User: A phenylalanine on a target helix lies amid the nanobody's contacts. The target is a DUF1871 domain-containing protein from Bacillales.

Target sequence: MEGSKMLNEKLREVINKWDPLGLGPGAYEVEVVDIIQAVHEIDDLKYLAKRIQFIYEFSFEESIPLPECQKVARRMLLLKETSPYAV

Starting nanobody: QWQLVESGGGLVQAGGSLRLSCTASGFTVSRKIMAWYRQTAGNEREWVAFINRGGDTAYAKSVKGRFTISRDNAKNTVYLQMNSLKPEDTAVYYCATSLRDSYTGYYERYWGQGTPVTVSS

Computed backbone of the complex, before any changes:
């Protein structure tokens, strides 16, 4: 459980630092919850990136370009793969 | 006055099917991204399915291949067809969208009242 909690904290930091809409810290707390669910469920980069795009479209009616979503998804998948709890 | 009204929940045996409906008033569902979420006691709401304005869909891993989100624009209604139901699908199901508060400019998630689904083994 400690590994999963640490992973979730790192994912929160990544999402807040990414700030794709320029809204500043704390603007994405609801999206963090949905993205954490997605990272735990999805191992495929393409599907995770599309899911991230959907989450932001749902919350903000903004379509973040898929290549940008892929970059952040790749970083999140790397964090998940290197987590002590991941296997 | 915006409203989302879910219906179609109930008790069903494992392996069965249910179709949930979500009828909107005060806005047009085809102009919004619509979603289904579900919640069990003591847990966060988890997303189940999304449908965007163009009709593209996305699903949670636990329901992909079993659940289908769709909409009927003439009835201003979104559906969740749930097949091959499992006890793990037991939850209150919520229809959701995001609405912009014109005063603050922030988007807020707006929920219906929920429709309970119980899947018995």
């Amino acid at each position: 459980m400690e590994g999963s909690k640490m992973l979730n904290e790192k994912l929160r930091e990544v999402i807040n630092k990414w700030d794709p809409l320029g809204l500043g810290p704390g603007a994405y707390e609801v999206e963090v919850v949905d993205i954490i669910q997605a990272v735990h469920e999805i191992d495929d980069l393409k599907y995770l990136a599309k899911r991230i795009q959907f989450i932001y479209e749902f919350s903000f009616e903004e379509s973040i370009p898929l290549p940008e979503c892929q970059k952040v998804a790749r970083r999140m998948l790397l964090l998940k793969e290197t987590s002590p709890y991941a296997v | 006055q915006w409203q989302l009204v879910e219906s179609g929940g109930g008790l069903v045996q494992a392996g069965g099917s249910l179709r949930l409906s979500c009828t909107a008033s005060g806005f047009t569902v085809s102009r919004k991204i619509m979603a289904w979420y579900r919640q069990t006691a003591g847990n966060e709401r988890e997303w189940v399915a999304f449908i965007n304005r163009g009709g593209d869909t996305a699903y949670a891993k636990s329901v992909k291949g079993r659940f289908t989100i769709s909409r009927d624009n003439a009835k201003n209604t979104v559906y969740l067809q749930m097949n091959s139901l499992k006890p793990e699908d037991t939850a209150v199901y919520y229809c959701a969208t995001s609405l912009r508060d014109s005063y603050t400019g922030y988007y807020e998630r707006y929920w219906g009242q929920g429709t309970p689904v119980t899947v018995s083994s």

Advisor: That is target Phe58. Numbering runs sequentially along each chain, with no antibody scheme. All structures and binding changes here are computed, and none is confirmed by measurement.

User: The first round is A35L with A96I. Binder Ala35 rests on target Phe58, which Ala96 grazes. Does the nanobody bind more or less avidly?

Advisor: Far less avidly, the prediction suggests, so the start remains the current lead. No reliable pose emerges; perhaps larger side chains crowd the ring.

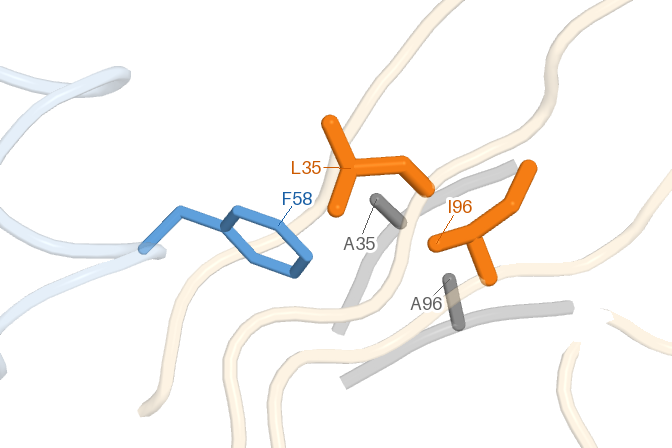
A35L and A96I beside Phe58, with old side chains gray, new ones orange and target residues blue. In every panel, a dashed line is a polar contact in that particular model; the text follows the consensus of the predictions, so the two can differ.

User: Binder Ser98 hydrogen-bonds to target Phe58's backbone and touches Ser59. Binder Arg109 contacts target Val30 and Phe58, salt-bridges Asp34 and hydrogen-bonds to Ser59. Is the S98G, R109P variant a poorer binder?

Advisor: Yes, it is predicted to be much poorer, with an uncertain pose. Neither glycine nor proline can supply those side-chain bonds, which may explain it.

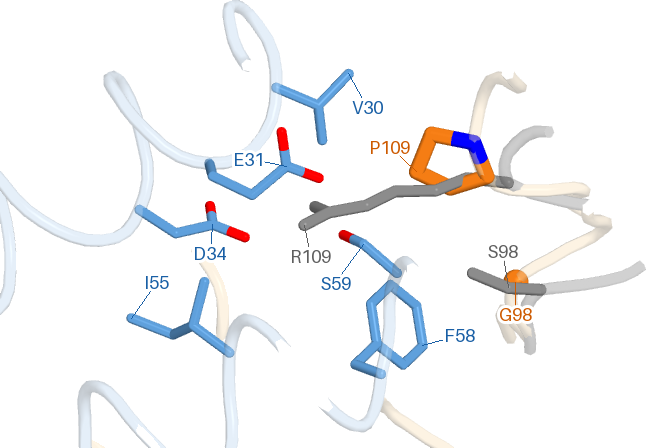
S98G and R109P with target Asp34, Phe58 and Ser59.

User: Binder Phe50 lies against target Phe54, Ile55 and Phe58, while Thr97 brushes Phe58. What is the expected effect of F50N with T97M?

Advisor: They are expected to diminish binding greatly. The nanobody cannot be placed reliably, possibly because asparagine covers that hydrophobic patch poorly.

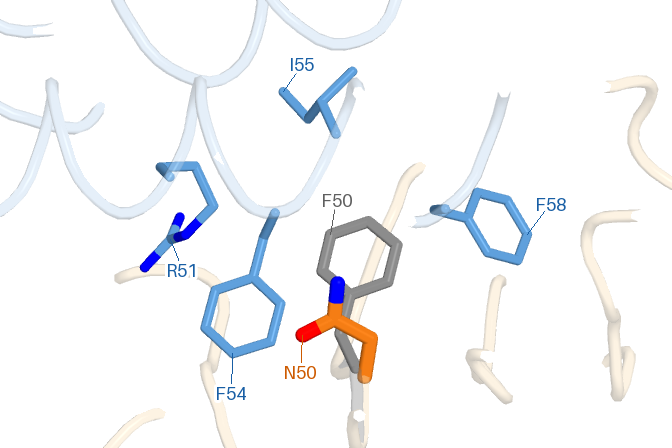
F50N, overlaid on the earlier pose, with target Phe54, Ile55 and Phe58.

User: Is binding impaired by A96K with S98Y, at binder positions that respectively graze and hydrogen-bond to target Phe58?

Advisor: Yes, severely in the prediction. No trustworthy pose results, and either bulky replacement could obstruct the approach to the ring.

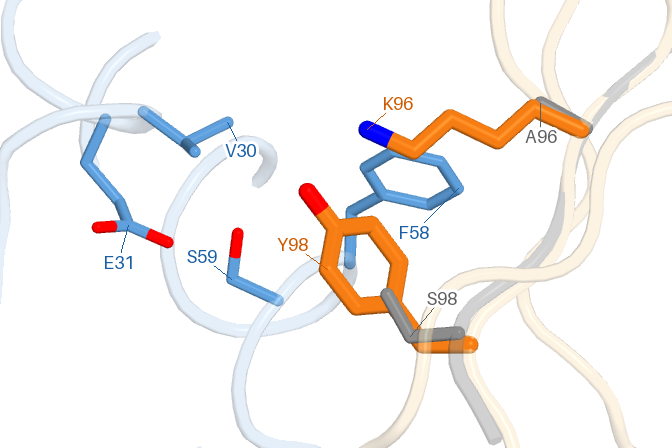
A96K and S98Y, overlaid on the earlier pose, with target Phe58 and Ser59.

User: Binder Ile33 touches target Glu57 and Phe58; binder Ala58 touches target Arg51 and Phe54. After I33L with A58D, is binding more or less avid?

Advisor: Far more avid, as modelled, and this becomes the current lead. Binder Leu33 keeps those contacts and adds target Phe54. Binder Asp58 salt-bridges target Arg51, and both touches and hydrogen-bonds to target Tyr47.

Elsewhere, binder Lys64 and Tyr107 gain hydrogen bonds to target Tyr47 and Glu61 respectively, while binder Phe50 leaves target Phe58 and binder Asn52 leaves target Phe54. The new charge pair is a plausible cause, though neither mutation is tested alone.

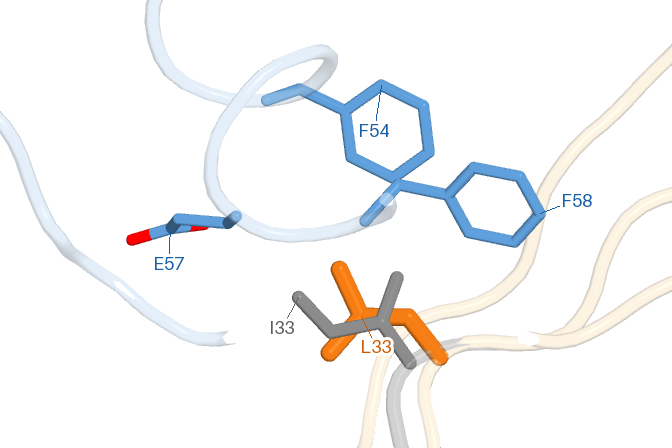
I33L with target Phe54, Glu57 and Phe58.

User: Binder Ser98 now bonds to the backbone of target Phe58 and Ser59; Ser102 has no lasting contact. Does S98R with S102E make a poorer binder?

Advisor: Yes, a far poorer one by prediction, with no dependable pose. Arginine may be too long for serine's place against the backbone.

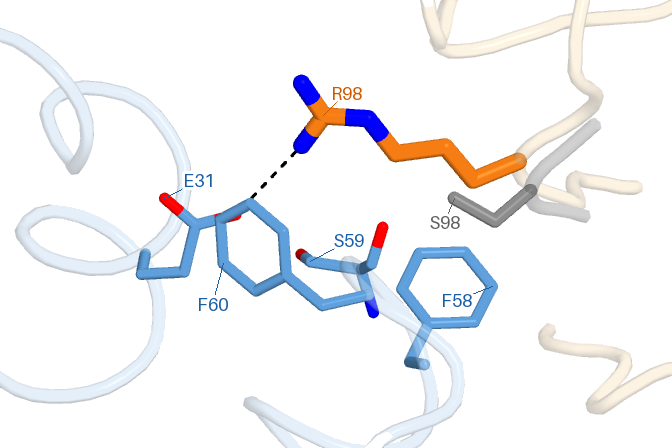
S98R with target Glu31, Phe58, Ser59 and Phe60.

User: Binder Leu99 makes no persistent target contact. What is expected of L99R?

Advisor: It is expected to enhance binding, and joins the current lead. Arg99 makes no persistent contact either, and binder Ser98 loses its bond to target Ser59's backbone. The contacts do not explain the gain, though positive charge might suit this acidic surface.

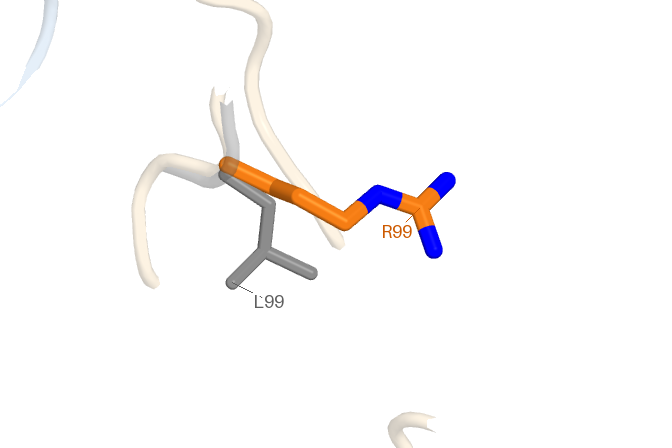
L99R, with no target residue close enough to draw.

User: Binder Thr97 skims target Phe58, and Ser98 now bonds to target Glu61 as well as Phe58's backbone. Is binding impaired by T97I with S98P?

Advisor: Yes, predicted binding is badly impaired. Ile97 still skims the ring, and Pro98 sits against target Phe58, Ser59 and Glu61. Such packing probably cannot replace the hydroxyl's hydrogen bonds.

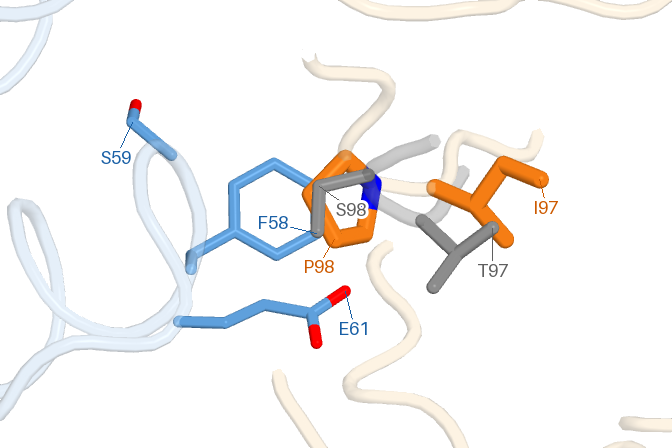
T97I and S98P with target Phe58, Ser59 and Glu61.

User: Binder Ala35 meets target Phe58; Tyr107 lies on target Phe60 and Glu61, hydrogen-bonding to the latter. Is binding more or less avid after A35R with Y107F?

Advisor: Far less avid, the model suggests, and the pose is unresolved. Crowding by arginine and loss of tyrosine's hydroxyl could both contribute.

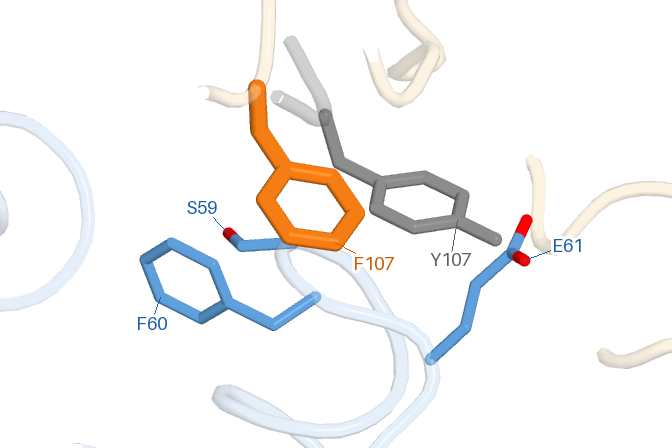
Y107F with target Ser59, Phe60 and Glu61.

User: S98D with R109K alters the binder's links to target Phe58's backbone and Asp34. Is this variant poorer than the current lead?

Advisor: Yes, it is computed to be much poorer, without a convincing pose. Aspartate cannot donate serine's hydrogen bond, and lysine may not span target Asp34 and Ser59 as arginine does.

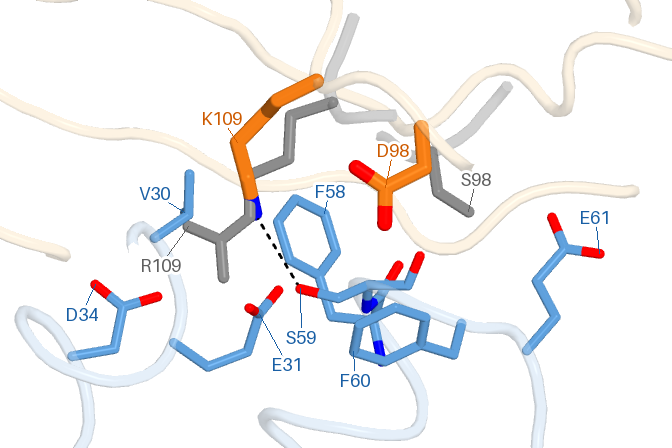
S98D and R109K with target Asp34, Phe58, Ser59 and Glu61.

User: Binder Asp58 engages target Tyr47 and Arg51, while Thr97 lightly meets target Phe58. What should D58W with T97R do?

Advisor: The pair is expected to diminish binding sharply. The new contacts are uncertain, but forfeiting the salt bridge is a likely cost.

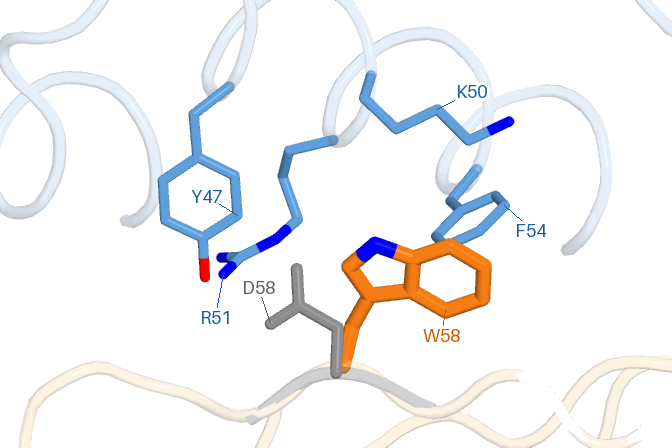
D58W, overlaid on the earlier pose, with target Tyr47 and Arg51.

User: Binder Phe50 rests on target Phe54, and Tyr107 on target Phe60 and Glu61. Is binding impaired by F50G with Y107L?

Advisor: Yes, heavily, as modelled. Gly50 scarcely reaches target Phe54, and Leu107 contacts target Ser59 instead of its former partners. Removing both rings probably leaves the target's phenylalanines poorly covered.

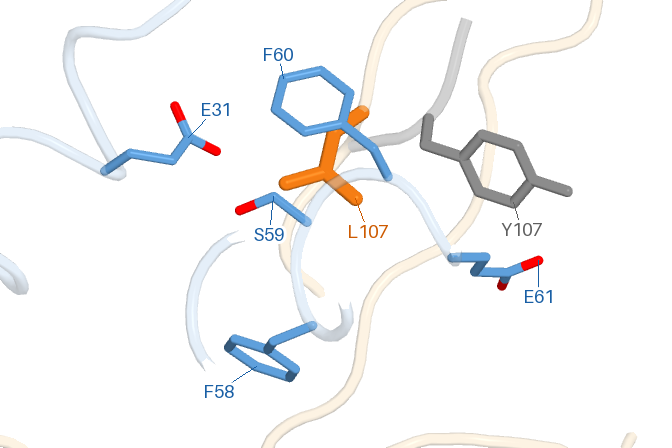
Y107L with target Ser59, Phe60 and Glu61.

User: Binder Met34 and Thr97 only brush target Phe58. After M34L with T97W, does the nanobody bind more or less avidly?

Advisor: Much less avidly, by prediction. Both replacements still brush the ring, while binder Phe50 gains contact with target Phe58, and binder Asp58 with target Phe54. These contacts leave the loss unexplained.

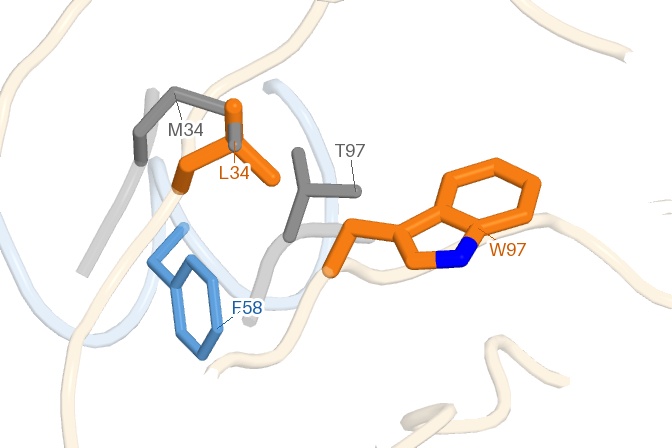
M34L and T97W with target Phe58.

User: Binder Leu33 now touches target Glu57 and Phe58, and Phe50 touches target Phe54. Is the L33K, F50I variant a poorer binder?

Advisor: Yes, far poorer in the computation. Lys33 contacts target Phe54, Glu57 and Phe58, and Ile50 retains Phe54. With the partners preserved, the cost may come from placing charge against rings or losing aromatic packing.

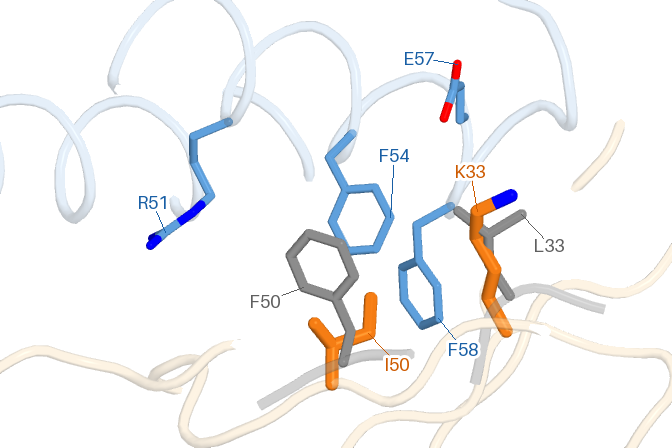
L33K and F50I with target Phe54, Glu57 and Phe58.

User: What is the expected effect of F50R with Y107F, where the binder meets target Phe54 and the Phe60–Glu61 stretch?

Advisor: Binding is expected to fall steeply. Arg50 still meets target Phe54, and Phe107 touches target Ser59, Phe60 and Glu61 without the hydrogen bond. Binder Glu46 also comes near the like-charged target Glu41. That repulsion, the missing bond or charge on a hydrophobic patch could each matter.

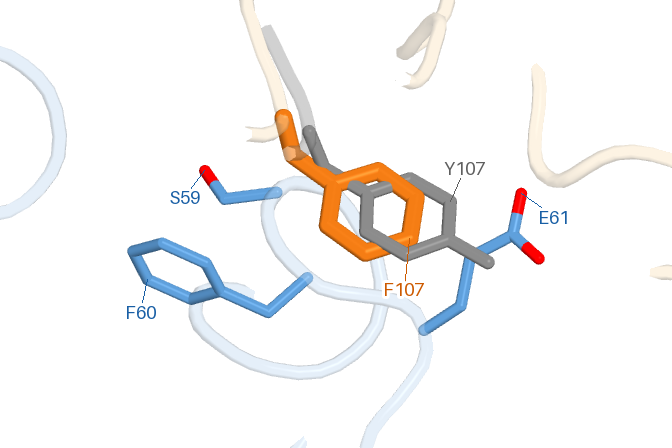
Y107F with target Ser59, Phe60 and Glu61.

User: Binder Asp58 and Arg109 salt-bridge target Arg51 and Asp34 respectively. Is binding impaired by D58S with R109K?

Advisor: Yes, greatly in the prediction, leaving no credible pose. Serine lacks the charge and lysine lacks arginine's broad bonding group, so both links may suffer.

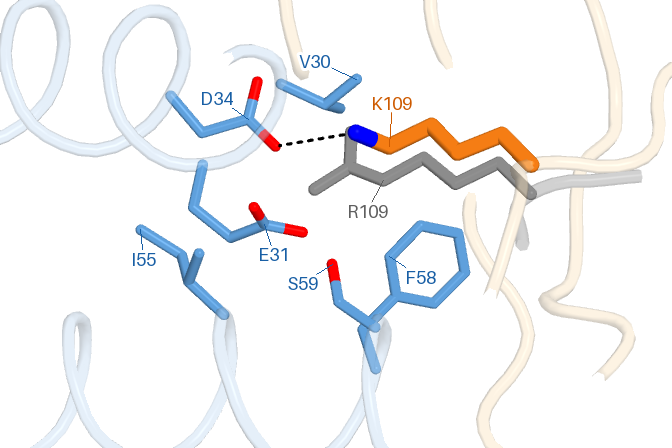
R109K with target Val30, Asp34, Phe58 and Ser59.

User: F50S with S98N changes the binder's partners for target Phe54 and Phe58's backbone. Is binding more or less avid?

Advisor: Far less avid, as computed, with the placement in doubt. Serine probably covers too little of the ring, and asparagine may not fit against the backbone.

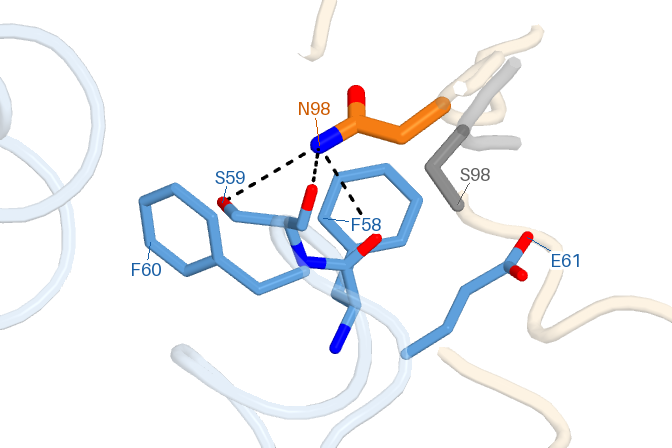
S98N with target Phe58, Ser59, Phe60 and Glu61.

User: This round pairs L33I with R53T. Binder Leu33 contacts target Glu57 and Phe58, while Arg53 has no stable target partner. Is the variant poorer?

Advisor: No, it is predicted to bind better and becomes the current lead. The restored Ile33 touches target Phe54, Glu57 and Phe58; Thr53 has no stable partner. Isoleucine may fit the rings better, but the mutations' effects cannot be separated.

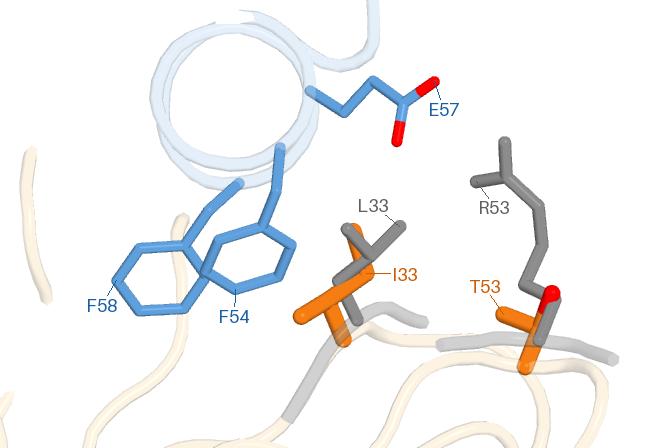
L33I and R53T with target Phe54, Glu57 and Phe58.

User: Binder Phe50 leans on target Phe54, and binder Tyr59 makes a backbone hydrogen bond to target Arg51. What is expected of F50E with Y59F?

Advisor: They are expected to diminish binding greatly. The pose shifts: Glu50 has no lasting contact, Phe59 only grazes target Tyr47, and binder Ser98 loses its packing against target Ser59. Glutamate probably suits the hydrophobic patch poorly.

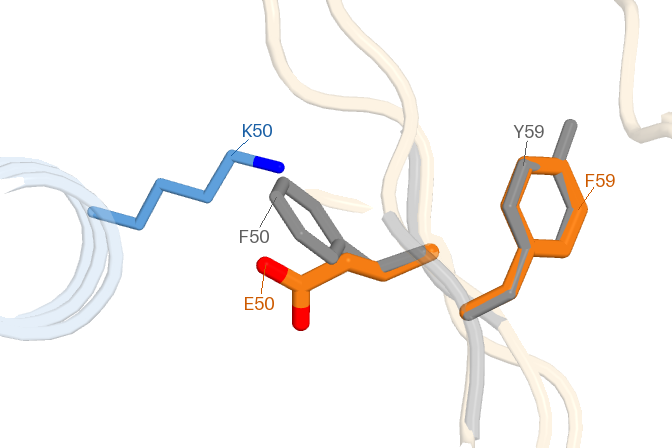
F50E and Y59F with target Lys50, the old binder overlaid on the new pose.

User: Which design ranks highest overall?

Advisor: The one carrying R53T, A58D and L99R, with isoleucine again at position 33. It is predicted to bind far better than the start, and its interface is modelled with confidence.

Final nanobody: QWQLVESGGGLVQAGGSLRLSCTASGFTVSRKIMAWYRQTAGNEREWVAFINTGGDTDYAKSVKGRFTISRDNAKNTVYLQMNSLKPEDTAVYYCATSRRDSYTGYYERYWGQGTPVTVSS

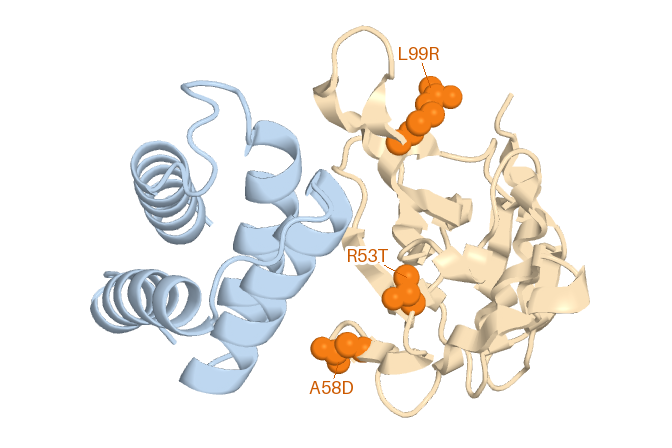
The final complex, target pale blue and binder pale orange, with side chains that differ from the start as orange spheres.

User: What does this target want from a binder?

Advisor: The predictions favor a hydrophobic cover over target Phe54 and Phe58, built from the binder's aliphatic Ile33, small Ala35 and aromatic Tyr37 and Phe50. Binder Tyr107 extends the packing to target Phe60 and Glu61.

Around it, they favor well-matched polar partners: binder Asp58 for target Arg51 and Tyr47, binder Arg109 for target Asp34 and Ser59, and binder Ser98's small hydroxyl group for target Phe58's backbone. Binder Arg99 is favored even without a steady contact.

They argue against bulk at binder positions 35, 96 and 97, removing the ring at 50, and replacing Asp58, Ser98, Tyr107 or Arg109. All those warnings come from paired mutations, so each position's share remains an inference.